# Redesigning a minibinder against a Nocardia IPT/TIG domain-containing protein

Target, an IPT/TIG domain-containing protein from Nocardia: MESAGPQSESGHLPVQRKNLHRTRRHRPTITSISPTSGPTTGGNSVTISGAGFTGPLTVRFGSTATTFTIDSATQITAVAPGGSGAMQVTVTGSGGTSNGLTYTYV

Starting binder: SSKSPKEIAEEILAEYDDSPEELKEMVKENGPDGPAMQVPPEAAAEYGVSPADVEKGFREIALELIAAD

Predicted structure:
């Protein structure tokens, strides 16, 4: 059964239905973070640039999830949590977890 | 007759083919008041709500799943 169902099936162009729209998103990606380092106490803003920031997301520094604002599909402003050492910054959405970029606690 | 934050969040998850189980795990790890799952502002605007409303809806979905265990 290939038809998507006959509700408004009056033979119109496919733009009237959403049954063939892609419902799965690609994994987010990050291309840069700024700054790449900050205090071990955290609390500072880190801008994450990338793509695929379109669905429910979480942002982690290492294993620590943190507070953030999605500015657009390509930019997130996160608050660095407290921590130490070098941690991978990742964004996780429905397509999985992004690549990591290194954030260094100083 | 307006949709609730939870109903809107469910529609967003379905549109993206997302798993509510991921939301459940986020709340289990961080607690009910921990970091929230967000969407871009334009996604919330398509449903006529704020990003905060969608975020609340995601949390409600997760907590309901935890309670149903």
């Amino acid at each position: 059964m290939e038809s998507a169902g006959p509700q408004s099936e009056s033979g119109h162009l496919p733009v009237q239905r959403k049954n063939l729209h892609r419902t799965r998103r690609h994994r987010p990606t990050i291309t840069s973070i700024s700054p790449t380092s900050g205090p071990t106490t955290g609390g500072n803003s880190v801008t994450i640039s990338g793509a695929g920031f379109t669905g429910p997301l979480t942002v982690r520094f290492g294993s620590t999830a943190t507070t953030f604002t999605i500015d657009s599909a390509t930019q997130i402003t996160a608050v660095a949590p407290g921590g130490s050492g070098a941690m991978q910054v990742t964004v996780t959405g429905s397509g999985g977890t992004s690549n990591g970029l290194t954030y260094t606690y100083v | 007759s307006s949709k609730s934050p939870k109903e809107i969040a469910e529609e967003i998850l379905a549109e993206y083919d997302d798993s509510p189980e991921e939301l459940k795990e986020m709340v289990k790890e961080n607690g009910p008041d921990g970091p929230a799952m967000q969407v871009p502002p334009e996604a919330a605007a398509e449903y006529g709500v704020s990003p905060a409303d969608v975020e609340k809806g995601f949390r409600e979905i997760a907590l309901e799943l935890i309670a149903a265990d």

Nothing was measured in a lab; every structure and effect here was computed.

## 1. Positions 14, 35 and 58

The first candidate had arginine in place of Ala14, isoleucine in place of Pro35 and tyrosine in place of Phe58. Ala14 had no stable contact, Pro35 lay against target Ala65 and Thr66, and Phe58 against target Pro56. The predicted outcome was a loss of affinity. No reliable binding mode emerged, so the cause stayed unclear.

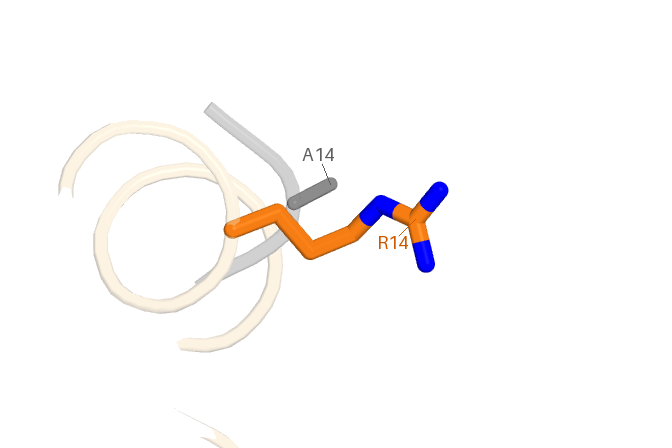
Arginine in place of Ala14, overlaid on the parent's pose, with the old side chain gray, the new orange, and no target residue (otherwise blue) near enough to draw. Only one of the repeated predictions is pictured each time, with dashes for its possible hydrogen bonds; the description keeps to bonds found in a majority of the models.

## 2. Positions 15, 16 and 22

This candidate took leucine in place of both Glu15 and Tyr16, and glutamine in place of Glu22. The glutamates only grazed the target, while Tyr16 covered target Thr54 and Gly55 and hydrogen-bonded to the Thr54 backbone. It was expected to bind about as well as before, and the parent sequence stayed. Leu16 kept only the Thr54 packing, Leu15 made no lasting contact, and Gln22 hydrogen-bonded to the target's Gly93 backbone. A new backbone bond from binder Ala36 to target Leu57 may have helped offset the losses.

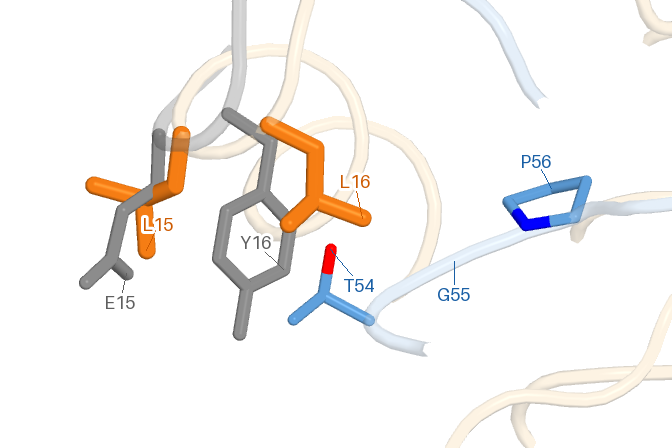
Leucines in place of Tyr16 and Glu15 near target Thr54, Gly55 and Pro56, with the old binder overlaid on the new pose.

## 3. Positions 16 and 39

Next came glutamine in place of both Tyr16, the partner of target Thr54, and Val39, which rested on target Gly55 and Pro56. On this prediction, binding would be little different, and neither change was kept. The pose was uncertain, making this weak evidence that polar side chains suited either site.

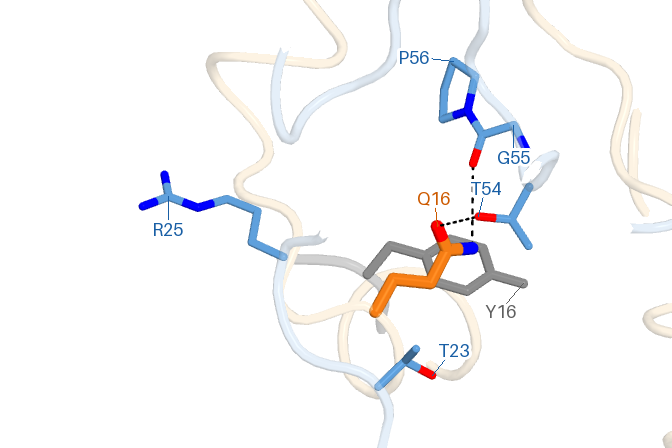
Glutamine in place of Tyr16, with target Thr54, Gly55 and Pro56.

## 4. Positions 29, 35 and 42

Here the changes were aspartate in place of Glu29, valine in place of Pro35 and leucine in place of Glu42. Glu29 formed a salt bridge with target Arg60, Pro35 met target Ala65 and Thr66, and Glu42 was peripheral. Predicted binding strength fell below the parent sequence's. The model found no dependable pose; the shorter acid may have struggled to reach Arg60.

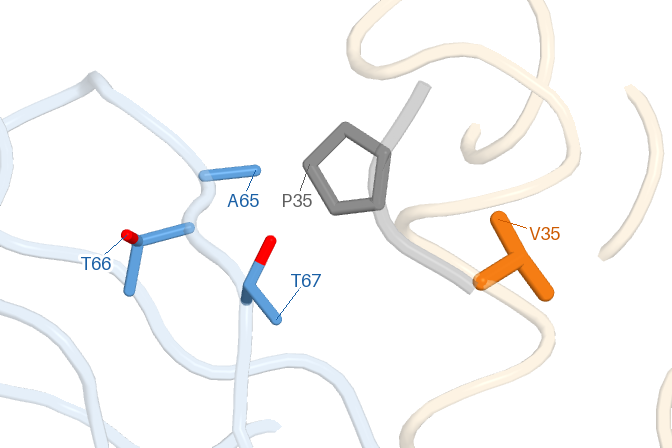
Valine in place of Pro35, overlaid on the parent's pose beside target Ala65, Thr66 and Thr67.

## 5. Positions 14 and 42

This candidate carried leucine in place of Ala14, which had no regular target partner, and glycine in place of Glu42, which brushed target Ser72 and Ala73. Modelling suggested looser binding, with no settled pose. Contacts did not explain it, though glycine can destabilize a helix.

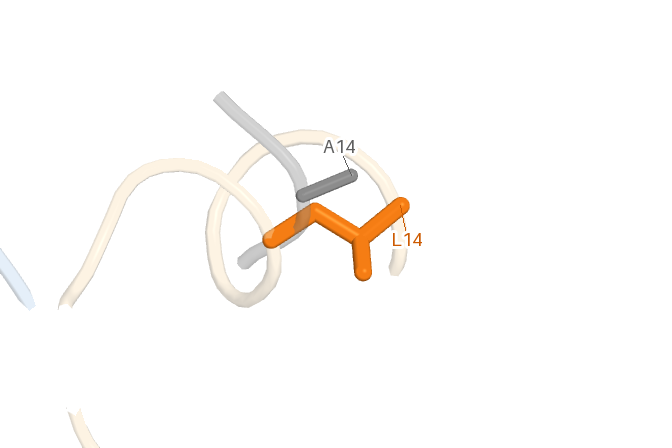
Leucine in place of Ala14, overlaid on the parent's pose, with no target residue in range.

## 6. Positions 16, 17 and 65

The changes were phenylalanine in place of Tyr16, glycine in place of Asp17 and alanine in place of Leu65. Only Tyr16 had engaged the target, at Thr54 and Gly55. The candidate was predicted to be a better binder and became the parent sequence.

The pose shifted. Phe16 gave up the hydrogen bond but spread across target Thr54, Gly55 and Pro56, while Gly17 and Ala65 stayed out of contact. A plain aromatic ring plausibly suited the flat surface offered by glycine and proline, although the other changes could have helped the binder settle.

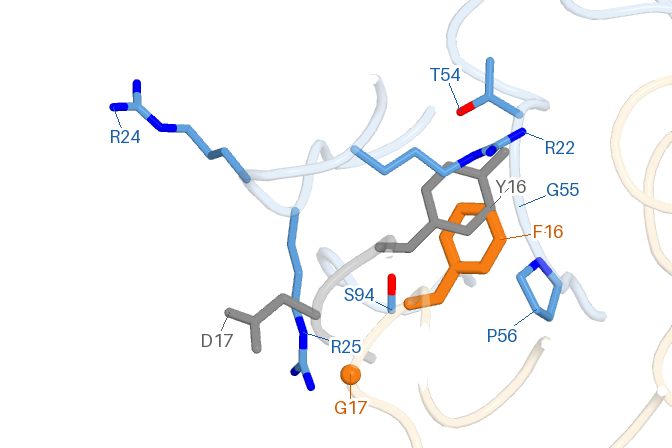
Phenylalanine in place of Tyr16 and glycine in place of Asp17, with target Thr54, Gly55, Pro56 and Ser94.

## 7. Positions 16 and 36

This candidate put tyrosine in place of Phe16, over target Thr54 to Pro56, and valine in place of Ala36, which skimmed target Phe68. The predicted outcome was a large loss of affinity, without a credible pose. The restored hydroxyl may have fitted the shifted interface poorly, or the branched valine may have strained its loop.

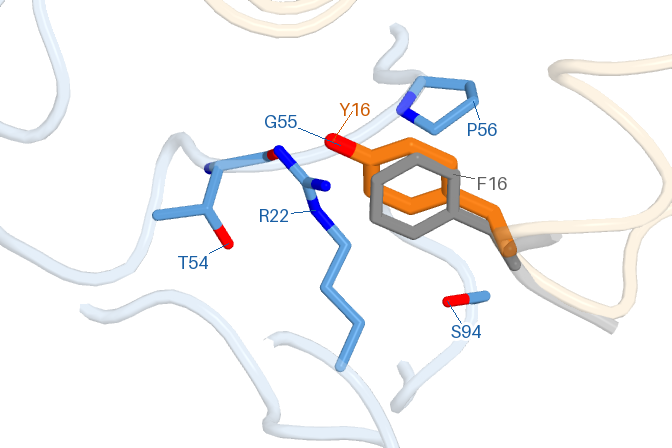
Tyrosine in place of Phe16, overlaid on the parent's pose by target Thr54, Gly55 and Pro56.

## 8. Positions 12 and 15

The first helix received leucine in place of Ile12, which grazed target Pro56, and tryptophan in place of Glu15, which had no consistent partner. The variant was expected to bind far worse. It could not be placed reliably, and such slight original contacts offered no explanation.

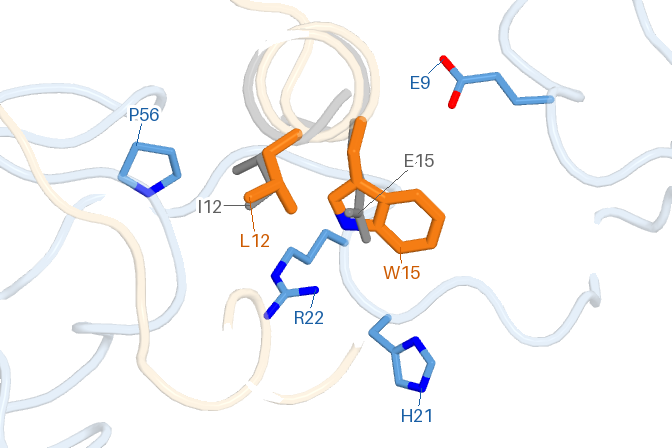
Tryptophan in place of Glu15 and leucine in place of Ile12, overlaid on the parent's pose near target His21, Arg22 and Pro56.

## 9. Positions 15, 35 and 42

This candidate combined tryptophan in place of Glu15, tyrosine in place of Pro35 and methionine in place of Glu42. Only Pro35 had substantial contacts, with target Ala65 and Thr66. On this prediction, binding would be much weaker. The pose was unresolved; losing proline's rigidity and adding tryptophan's bulk were both suspects.

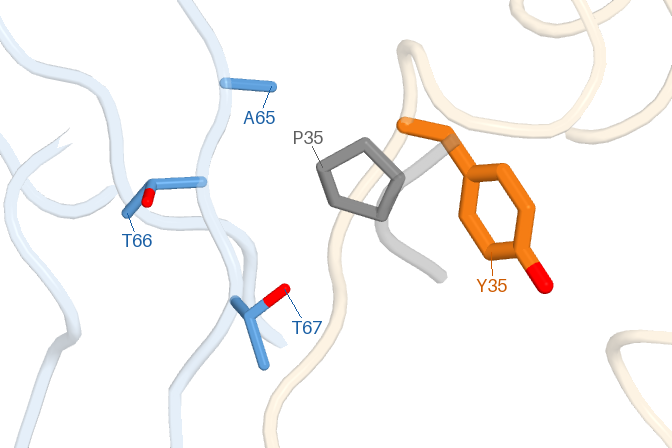
Tyrosine in place of Pro35, overlaid on the parent's pose beside target Ala65, Thr66 and Thr67.

## 10. Positions 12 and 35

Next were glutamate in place of Ile12, at the edge of target Pro56, and lysine in place of Pro35, against target Ala65 and Thr66. Computed binding strength was lower than the parent sequence's. No trustworthy pose resulted, perhaps because both changes put charge where nonpolar side chains had sat.

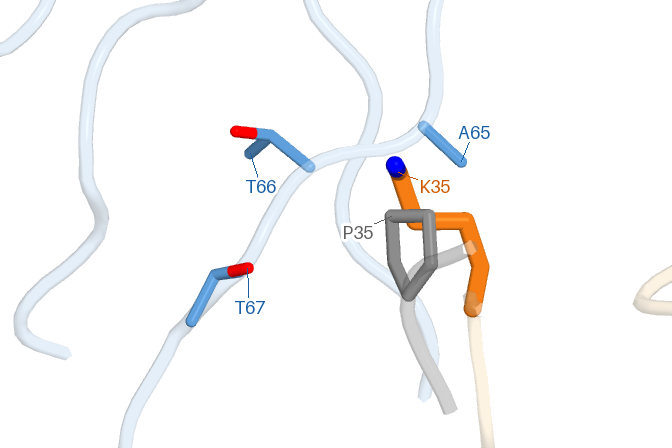
Lysine in place of Pro35, with target Ala65, Thr66 and Thr67.

## 11. Positions 16 and 29

This candidate had leucine in place of Phe16, which covered target Thr54 to Pro56, and glutamine in place of Glu29, the partner of target Arg60. Modelling suggested much looser binding and left the pose undetermined. Leucine at 16 had been tolerated in candidate 2, so the neutralized salt bridge may have mattered, or the ring may have counted for more in this parent.

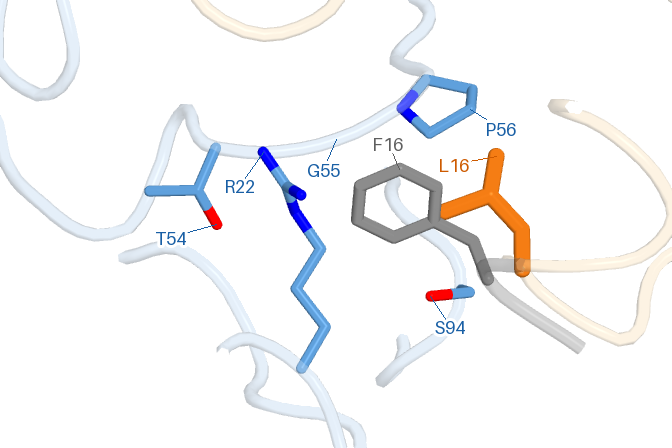
Leucine in place of Phe16, overlaid on the parent's pose near target Thr54, Gly55 and Pro56.

## 12. Positions 29, 36 and 42

The changes were aspartate in place of Glu29, arginine in place of Ala36 and methionine in place of Glu42. Glu29 paired with target Arg60, while the others only brushed target Phe68 and Ala73, respectively. The candidate was predicted to be a far worse binder. With no firm pose, a shortened acid and a bulky cation in the loop were equally plausible causes.

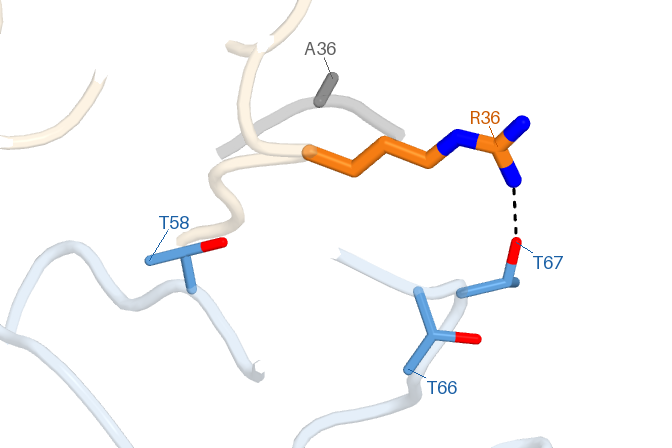
Arginine in place of Ala36, with target Thr58, Thr66 and Thr67.

## 13. Positions 26, 38 and 43

This candidate took isoleucine in place of Met26, arginine in place of Gln38 and phenylalanine in place of Ala43. Met26 rested on target Thr58, and Ala43 had no steady partner. Gln38 lay against target Phe68 and Ile70 and made a backbone hydrogen bond with target Leu57. The predicted outcome was reduced affinity, with no convincing pose. Arginine may have sat badly against those hydrophobic side chains.

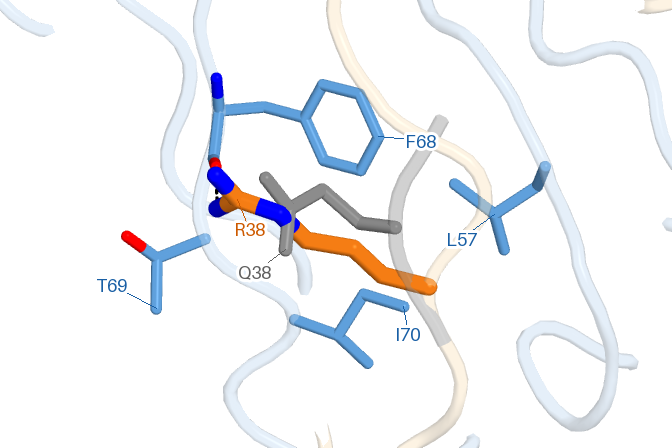
Arginine in place of Gln38, with target Leu57, Phe68 and Ile70.

## 14. Positions 29, 35 and 39

Here came serine in place of Glu29, aspartate in place of Pro35 and glutamate in place of Val39. These had engaged the target at Arg60, at Ala65 and Thr66, and at Pro56, respectively. The variant was expected to bind much worse and had no reliable pose. Removing a salt bridge while charging nonpolar contact sites was probably too disruptive.

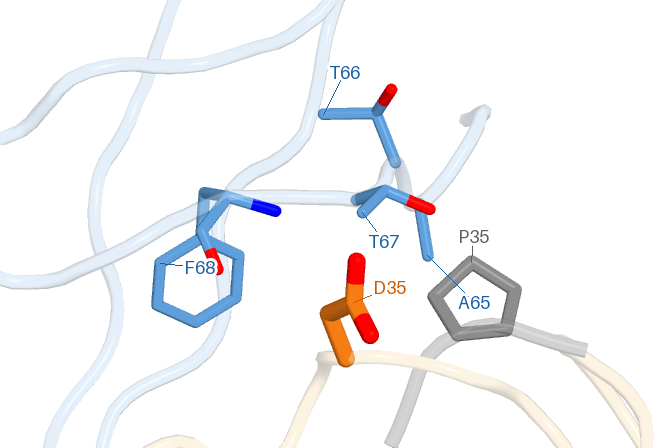
Aspartate in place of Pro35, overlaid on the parent's pose near target Ala65, Thr66 and Phe68.

## 15. Positions 18 and 36

This candidate had leucine in place of both Asp18, which only skimmed target Pro56 and Ser94, and Ala36, which grazed target Phe68. On this prediction, binding would be much stronger, and it became the parent sequence.

Leu18 packed against Pro56 and Ser94, whereas Leu36 touched target Leu57 and Phe68 only lightly. A hydrophobic side chain beside the proline ring probably cost less to bury than a carboxylate. That made position 18 the likelier contributor, though neither change was tested alone.

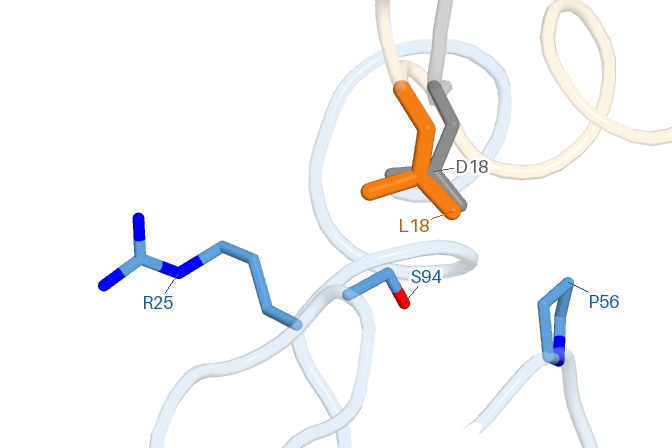
Leucine in place of Asp18, with target Arg25, Pro56 and Ser94.

## 16. Positions 18, 35 and 41

Next came phenylalanine in place of Leu18, glutamate in place of Pro35 and alanine in place of Pro41. Leu18 sat on target Pro56 and Ser94, Pro35 on target Ala65 and Thr66, and Pro41 just reached target Ile70. Predicted binding strength dropped far below the parent sequence's, with no clear pose. Losing both prolines may have loosened the binding loop, or the ring at 18 may have been too large.

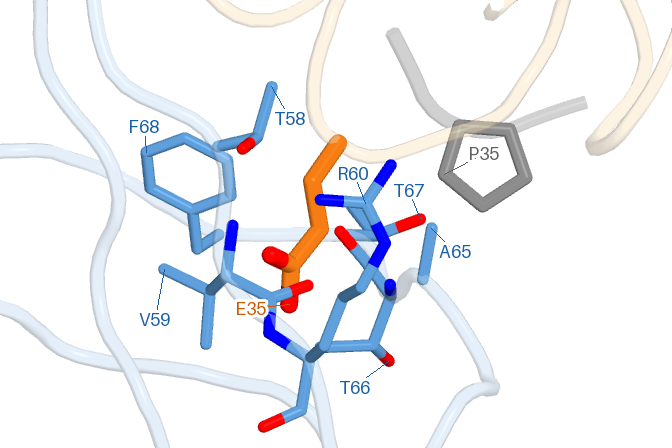
Glutamate in place of Pro35, overlaid on the parent's pose near target Arg60, Ala65 and Thr66.

## 17. Positions 16 and 37

This candidate put methionine in place of Phe16, which contacted target Gly55, Pro56 and Ser94, and proline in place of Met37, which lay along target Pro56, Leu57 and Thr58. Modelling suggested looser binding than for the parent sequence. The binder docked differently: Met16 moved onto Pro56 and Leu57, with a backbone hydrogen bond to Thr58, and Pro37 had no lasting contact. Met16 apparently replaced only part of the lost packing.

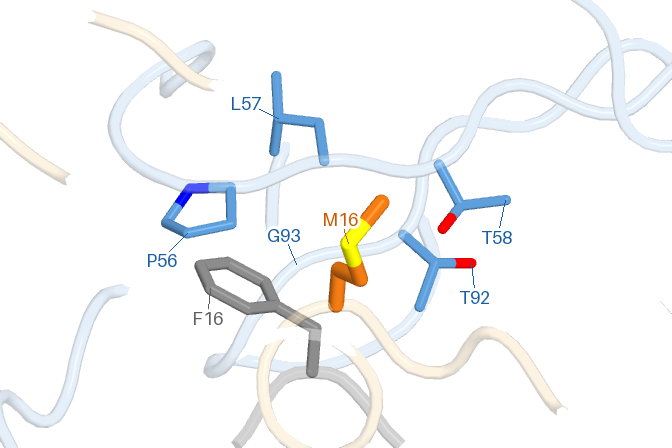
Methionine in place of Phe16 near target Pro56, Leu57 and Thr58, with the old binder overlaid on the new pose.

## What the target wants from a binder

The best design was candidate 15: SSKSPKEIAEEILAEFGLSPEELKEMVKENGPDGPLMQVPPEAAAEYGVSPADVEKGFREIALEAIAAD

It carried Phe16, Gly17, Leu18, Leu36 and Ala65. Its interface was modelled with confidence, and its predicted binding was far stronger than the starting binder's.

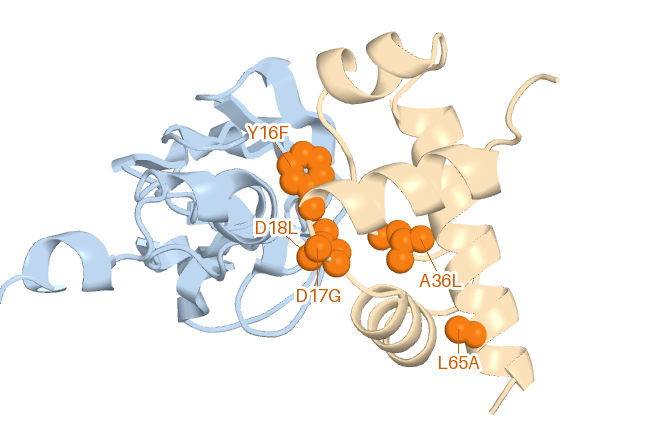
The final complex, with the target pale blue, the binder pale orange and the changed side chains as orange spheres.

The predictions favored nonpolar cover around target Pro56, supplied by a plain aromatic ring at binder position 16, leucine at 18, methionine at 37 and valine at 39. Binder Gln38 held the loop against the target's Leu57 backbone and Phe68, flanked by Pro35 on target Ala65 and Thr66 and Pro40 on target Thr54, Gly55 and Ile70. Binder Met26 covered target Thr58. Target Arg60 paired with a binder glutamate, Glu29 earlier and Glu22 in the final model.

The predictions argued against replacing binder Pro35 or Glu29, or adding charge at nonpolar contact sites. Every candidate that changed either residue was predicted to bind worse, but each carried other changes too, so these preferences remain inferences.